The target is a DUF2249 domain-containing protein from Halobacteria.

Target sequence: MHTRLATRQTSMYSIEGVFDRTDAPADRPRDHLDVRSMGPPNPLAKTLERLPELDDDVVLVQRNDRVPQFLLPKLDERGYAYESVEREDDVVTLIWRDA

Starting nanobody, numbered sequentially along the chain: EVQLVESGGGLVQPGGSLRLSCAASGRTFGLILMAWYRQAPGKGRELVAGIPRDGDTEYADSVKGRFTISRDNAKNTLYLQMNSLRPEDTAVYYCAAYQLRIRDGYLIVSNGDVYWGQGTLVTVSS

The predicted pose of the binder on its target:
């Protein structure tokens, strides 16, 4: 009866698993932005350019190769909620507006 | 969880120097970014300088070349060396720390994982 724990491991590498571990609203539309191939300052700049283009009910799902350390102050300044989750091979940052 | 205490503020003449310190205590594991912010009377709080765990320091354009941020990890202390001070540098200076915390086996940082000091006043006046 050990297979129940194994089937839940899909949450370690799936976006659904990331949502399950955070307070991000899992039932909203999602927009994806992968910045892993970008050099500084493009990950920060592209993320900040993208956010105002999204409808208020959309969750931005950003993928990075590191915690976006200087993005977090900018998100706080602009009133976004966020959760940044460090995984084994990448970092997923979920960014959204509270109702 | 993390307590931040700033010191080193005071009154200084234009062109003078001050060195601010911020002692971090408590659960200081996972501090991915430490930063100095400032707030002048009637203005919003602004980032002055940041020193990340990984990568290069960053500075506000208005302080580049005059201010230097540094961090002593053994002492859990953040510093801001302020040179060539100007009257427009007058503000309350705040230390901030962003913390990665373990939740359900993962390292996560969210809005609630930012800690602030009480602030230290810097007045630049002739």
């Amino acid at each position: 009866m050990h297979t129940r724990l194994a089937t839940r491991q899909t949450s370690m590498y799936s976006i659904e698993g990331v949502f399950d571990r955070t307070d991000a609203p899992a039932d909203r539309p999602r927009d994806h932005l992968d910045v892993r191939s970008m050099g500084p300052p493009n990950p920060l700049a592209k993320t900040l350019e993208r956010l105002p283009e999204l409808d208020d009910d959309v969750v931005l799902v950003q993928r990075n190769d590191r915690v976006p350390q200087f993005l977090l102050p900018k998100l706080d300044e602009r009133g976004y909620a966020y959760e940044s989750v460090e995984r084994e091979d990448d970092v997923v940052t979920l960014i959204w507006r509270d109702a | 969880e993390v307590q931040l205490v700033e010191s080193g503020g005071g009154l200084v003449q234009p062109g003078g120097s001050l060195r601010l310190s911020c002692a971090a205590s408590g659960r200081t594991f996972g501090l991915i970014l430490m930063a100095w912010y400032r707030q002048a009377p009637g203005k919003g709080r602004e980032l002055v300088a940041g020193i990340p765990r990984d990568g290069d320091t960053e500075y506000a354009d208005s302080v580049k070349g005059r201010f230097t941020i540094s961090r002593d990890n053994a002492k859990n202390t953040l510093y801001l060396q302020m040179n060539s001070l100007r009257p427009e540098d007058t503000a309350v200076y705040y230390c901030a720390a962003y913390q990665l915390r373990i939740r359900d086996g993962y390292l996560i940082v969210s809005n609630g994982d930012v800690y602030w000091g009480q602030g230290t006043l810097v007045t630049v006046s002739s």

All structures and changes in binding described here come from computation, not from experiment.

## Design 1

What does p.Arg103Tyr + p.Asn111Gly do to the starting nanobody, the initial parent? The modelled interaction gets much weaker. In CDR3, Tyr103 trades a salt bridge with target Glu83 for contact with target Arg21. Gly111 keeps a backbone hydrogen bond to target Tyr82 but loses asparagine's bonds to target Asp76 and Tyr80. Either substitution could be responsible.

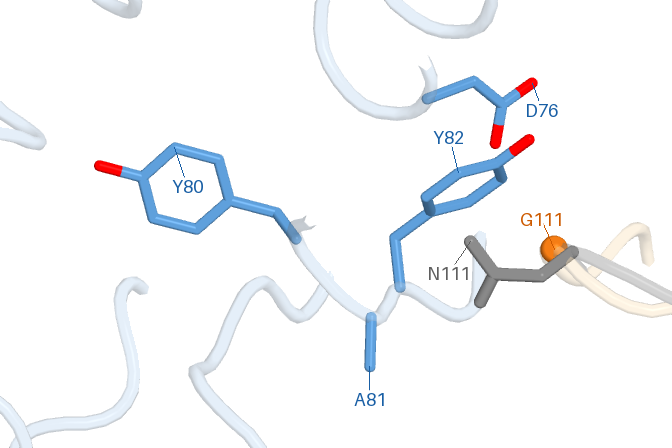
Binder p.Asn111Gly is shown with the old residue in gray, the new in orange, and target Asp76, Tyr80, Ala81 and Tyr82 in blue. The close-ups each come from a single predicted structure, whose polar contacts are dashed; the discussion ignores those that don't recur across predictions.

## Design 2

How does p.Leu107Val in CDR3 fare? Predicted affinity falls. Both residues touch target Glu86 and pair with its backbone, so local contacts do not explain this. Binder Arg103 exchanges its salt bridge with target Glu83 for a hydrogen bond to the target Arg21 backbone, which may contribute.

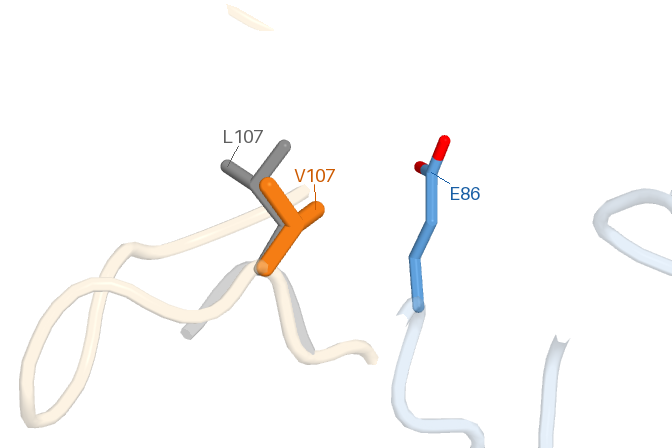
Binder p.Leu107Val lies beside target Glu86.

## Design 3

What follows from p.Tyr106Phe + p.Ile108Leu? The pair is predicted to be damaging. Phe106 still meets target Met12 and Arg21, and Leu108 still meets target Val85. The missing hydroxyl or altered branching may matter, but the contacts reveal no cause.

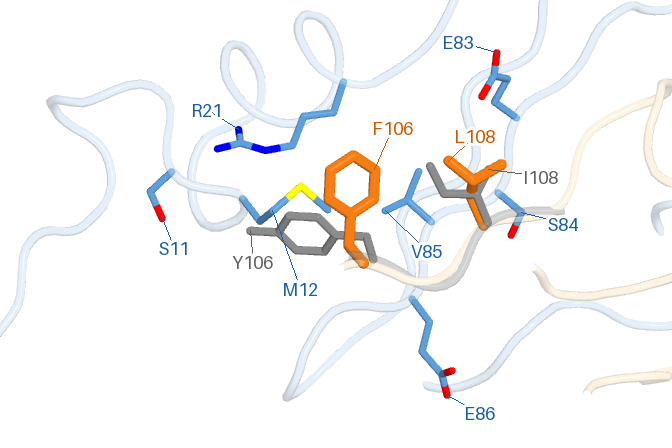
Binder p.Tyr106Phe + p.Ile108Leu appears with target Met12, Arg21 and Val85.

## Design 4

How does CDR2 respond to p.Pro52Ala + p.Glu58Met? Predicted affinity stays about level, and the parent is retained. Ala52 keeps target Gln69 but loses target Phe70, which Met58 touches as glutamate does. New contacts from binder Asp56 to target Phe70 and binder Leu47 to target Lys74 may compensate.

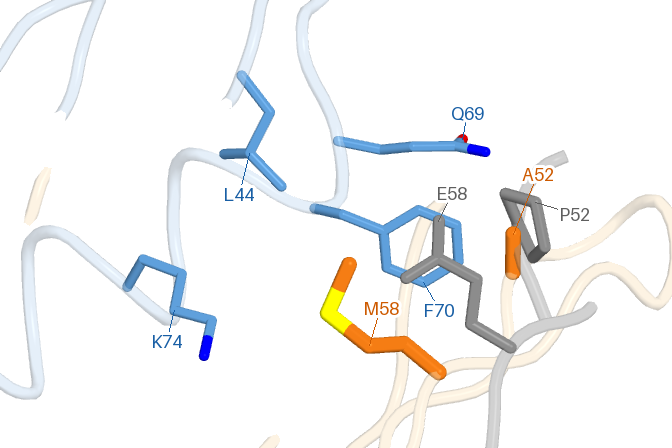
Binder p.Pro52Ala + p.Glu58Met is drawn near target Gln69, Phe70 and Lys74.

## Design 5

What happens with p.Glu58Ile + p.Tyr106Ile? The modelled interaction gets weaker. Ile58 stays against target Phe70, while Ile106 keeps target Met12 and Arg21 and adds Val85. An extra contact need not mean a better fit, and the cause remains unclear.

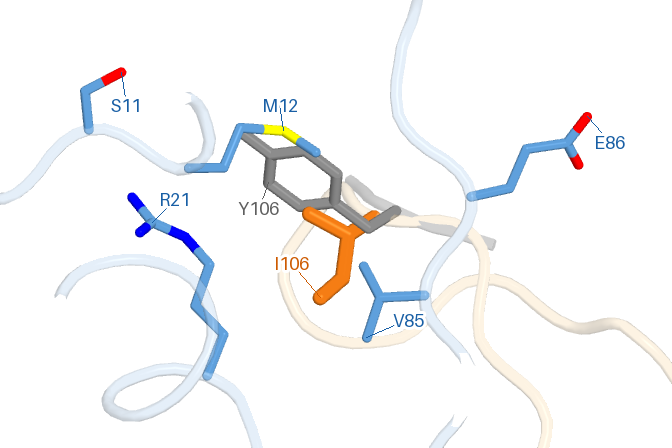
Binder p.Tyr106Ile sits among target Met12, Arg21 and Val85.

## Design 6

What does p.Pro52Ala do alone? It is predicted to be tolerated, and the parent stays. Proline touches target Gln69 and Phe70, whereas alanine here keeps only Phe70, joined by binder Asp56. The proline ring therefore seems dispensable.

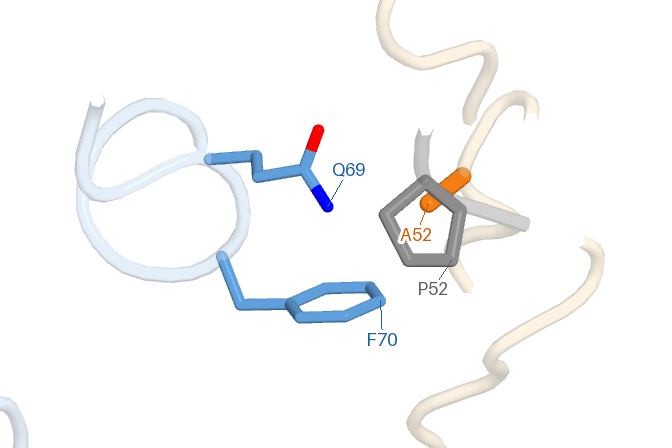
Binder p.Pro52Ala faces target Gln69 and Phe70.

## Design 7

What is the effect of p.Ile32Asn + p.Asp54Thr? Predicted affinity falls sharply. In CDR1, Asn32 loses isoleucine's glancing contacts with target Val67, Gln69 and Leu72. In CDR2, Thr54 loses a backbone hydrogen bond to target Gln69. Contacts around target Arg21 also rearrange, so several changes could share the cost.

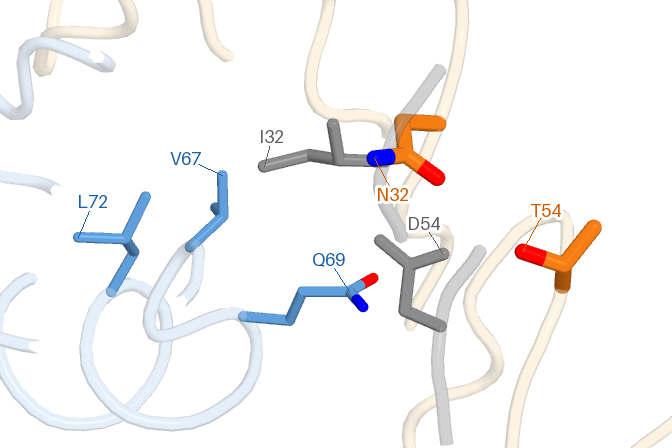
Binder p.Ile32Asn + p.Asp54Thr appears with target Val67, Gln69 and Leu72.

## Design 8

How does p.Ile32Thr + p.Ser110Leu compare with the parent? It is predicted to be severely damaging. In the parent, Ile32 grazes the target and Ser110 rests against target Glu83. The new design cannot be placed reliably on the target, so its contacts are unknown.

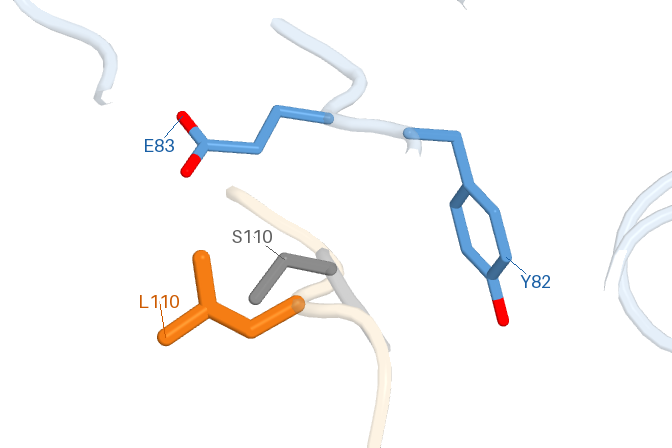
Binder p.Ser110Leu is drawn with target Tyr82 and Glu83.

## Design 9

What comes of adding aromatic rings through p.Glu58Phe + p.Asp104Tyr? The modelled interaction weakens. Phe58 keeps contact with target Phe70, and Tyr104 reaches target Arg21 where aspartate has no stable partner. Binder Leu33 loses target Phe70, but these contacts alone do not establish a cause.

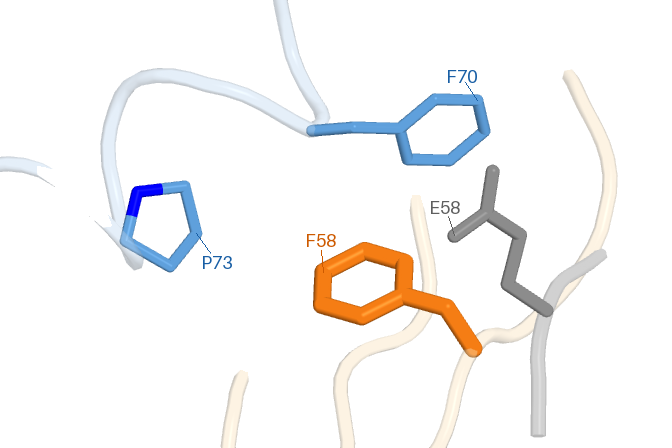
Binder p.Glu58Phe lies near target Phe70 and Pro73.

## Design 10

Where does p.Ile32Thr + p.Arg103Tyr lead? Predicted affinity falls. Thr32 loses isoleucine's light contacts, and Tyr103 lies against target Arg21 instead of pairing with target Glu83. Binder Arg101 takes over that salt bridge, so lost hydrophobic contact at position 32 may matter, though neither substitution is isolated.

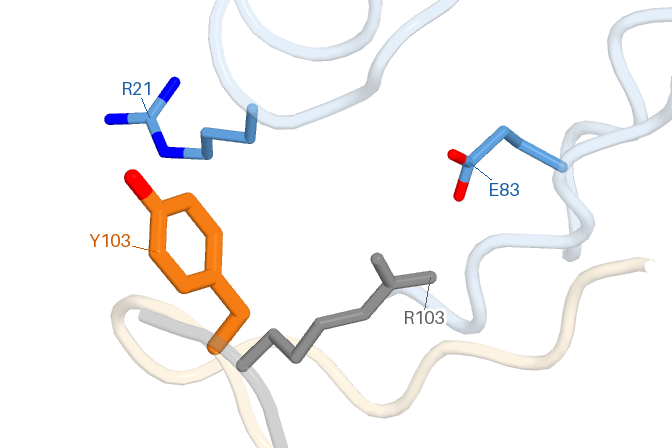
Binder p.Arg103Tyr is shown with target Arg21 and Glu83.

## Design 11

What does p.Ser110Trp do by itself? The modelled interaction gets far weaker. Serine sits against target Glu83, while tryptophan yields no trustworthy arrangement of the complex. Neighbouring CDR3 residues bond to the backbone of a target strand, probably leaving little room for a bulky ring.

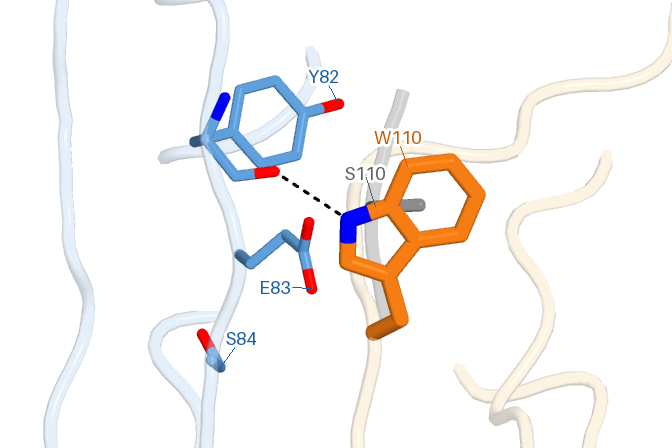
Binder p.Ser110Trp appears beside target Tyr82, Glu83 and Ser84.

## Design 12

How does p.Glu58Met + p.Asn111Ser fare? It is predicted to be advantageous and becomes the parent. Met58 keeps target Phe70, although binder Leu33 loses it. Ser111 gives up hydrogen bonds to target Asp76 and Tyr80 but pairs backbone to backbone with target Tyr82, and binder Ser110 gains a hydrogen bond to target Glu83.

Serine may seat the loop better along the strand while keeping packing that glycine lacks. The neutral result with Met58 in design 4 points toward Ser111, without isolating it.

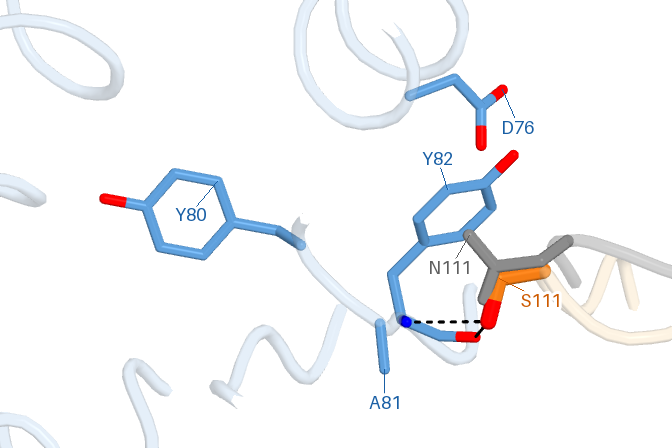
Binder p.Asn111Ser faces target Asp76, Tyr80, Ala81 and Tyr82.

## Design 13

What does p.Leu107Phe + p.Ser111Asp do to this parent? Predicted affinity falls steeply. Phe107 keeps the backbone bond to target Glu86 but loses the packing there. Asp111 retains serine's contacts with target Ala81 and Tyr82, yet brings negative charge near target Asp76. Repulsion and a poorly fitting ring are both plausible.

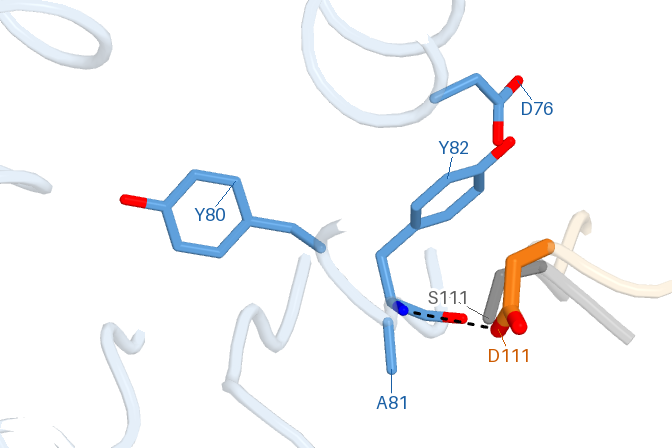
Binder p.Ser111Asp is drawn near target Asp76, Ala81 and Tyr82.

## Design 14

What results from p.Pro52Ala + p.Leu100Ser? The modelled interaction gets stronger, and both substitutions are carried forward. Ala52 keeps target Gln69 and releases target Phe70, which binder Leu33 and Asp56 now touch. Neither leucine nor serine at CDR3 position 100 makes lasting target contact. Since Ala52 alone is neutral in design 6, an indirect effect of Ser100 on the loop is possible.

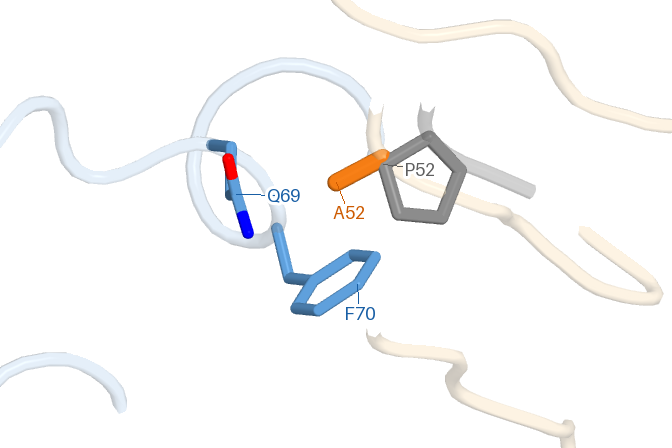
Binder p.Pro52Ala sits beside target Gln69 and Phe70.

## Design 15

What happens when CDR3 receives p.Gly112Arg? Predicted affinity rises, making this design the parent. Glycine has no stable target partner, whereas arginine lies against target Asp23 and forms a salt bridge with it. The gain probably comes from a long, positive side chain reaching this acidic loop residue.

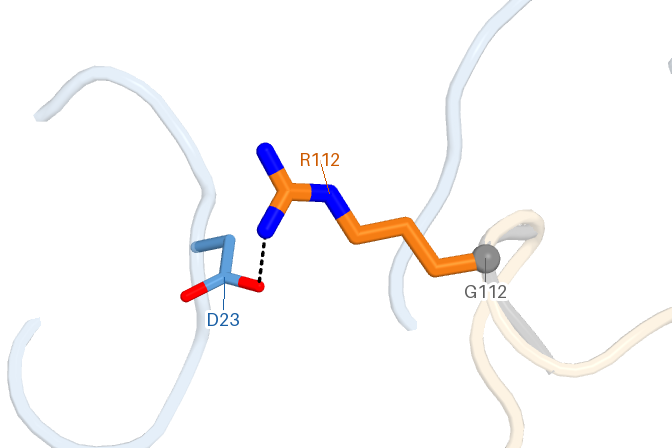
Binder p.Gly112Arg is shown with target Asp23.

## Design 16

How does p.Met58Trp + p.Ser111Lys perform? The pair is predicted to be damaging. Trp58 keeps target Phe70 and adds Lys74. Lys111 gains a salt bridge to target Asp76 and a bond to target Tyr80, but loses target Ala81 and serine's additional bond to Tyr82. The bulk of either side chain may outweigh the new contacts.

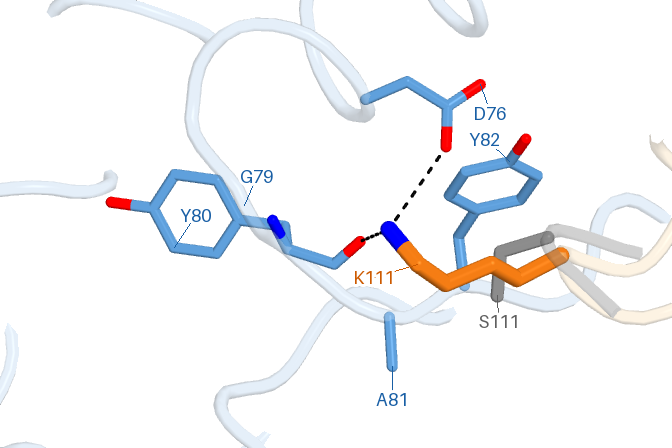
Binder p.Ser111Lys appears with target Asp76, Tyr80, Ala81 and Tyr82.

## Design 17

What about p.Ser110Leu + p.Val114Met? The modelled interaction becomes much weaker. Leu110 touches target Glu83 without serine's hydrogen bond, while Met114 makes fuller contact with target Asp76 than valine does. Binder Leu47 and Ala52 lose target Lys74 and Gln69, respectively. Together with designs 8 and 11, this suggests crowding at position 110.

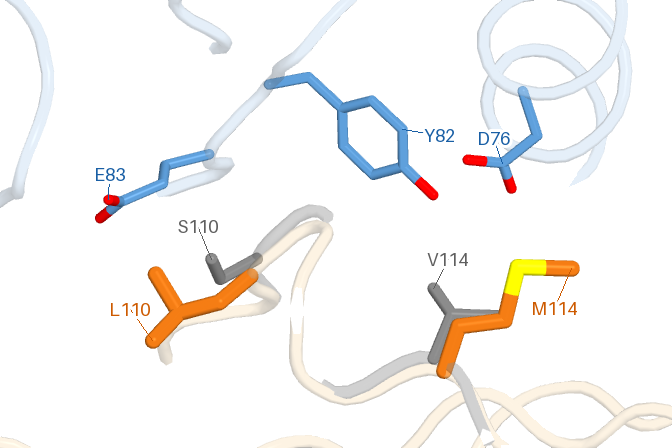
Binder p.Ser110Leu + p.Val114Met lies near target Asp76, Tyr82 and Glu83.

## Design 18

What changes with p.Ala52Val + p.Tyr106Gln? Predicted affinity hardly moves, and the parent stays. Val52 adds target Phe70 to its Gln69 contact, while Gln106 keeps target Met12 but loses Arg87. The effects may cancel, or each may be small.

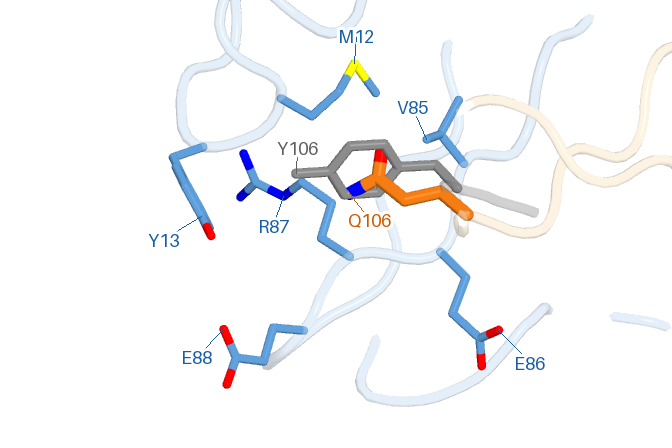
Binder p.Tyr106Gln is drawn with target Met12 and Arg87.

## Design 19

What is the result of p.Arg103Tyr + p.Val109Tyr? It is predicted to be tolerated but does not replace the parent. Tyr103 touches target Arg21 without arginine's hydrogen bond. Tyr109 keeps the backbone bond to target Ser84, trades packing against target Leu72 for Val67, Ser84 and Glu86, and hydrogen-bonds to Glu86. These gains may offset the losses.

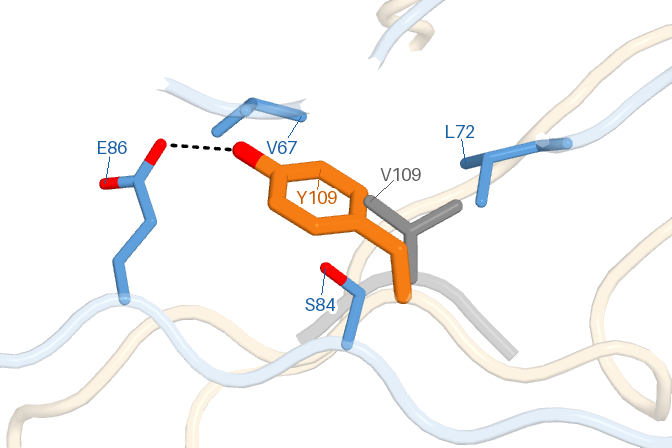
Binder p.Val109Tyr sits among target Val67, Leu72, Ser84 and Glu86.

## What the predictions favor

The best overall is design 15, with far stronger predicted binding than the start. It carries p.Pro52Ala + p.Glu58Met + p.Leu100Ser + p.Asn111Ser + p.Gly112Arg.

Its sequence: EVQLVESGGGLVQPGGSLRLSCAASGRTFGLILMAWYRQAPGKGRELVAGIARDGDTMYADSVKGRFTISRDNAKNTLYLQMNSLRPEDTAVYYCAAYQSRIRDGYLIVSSRDVYWGQGTLVTVSS

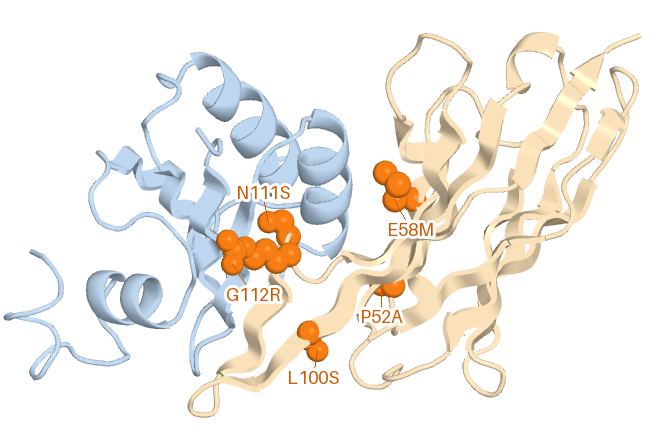
The whole complex shows the target in pale blue and the binder in pale orange, with side chains that differ from the start as orange spheres.

The predictions favor a CDR3 that runs along the target strand, with binder Leu107, Val109 and Ser111 pairing with the backbones of target Glu86, Ser84 and Tyr82. They prefer leucine at binder position 107, small polar serines at 110 and 111, and arginine at 112 to reach target Asp23. Binder Tyr106 and Ile108 add packing against target Met12 and Val85.

The target helix spanning Gln69 to Glu77 is covered mainly by hydrophobic and aromatic binder residues: Leu33, Tyr37, Leu47, Ala52, Met58 and Tyr98. Of these, only positions 52 and 58 are varied. Position 52 accepts proline, alanine or valine, and flexible methionine appears to suit 58.

The clearest thing to avoid is bulk at binder position 110. Less certainly, because the substitutions come in pairs, the predictions disfavor glycine or charge at 111, polar replacements for Ile32, and aromatic rings at 58.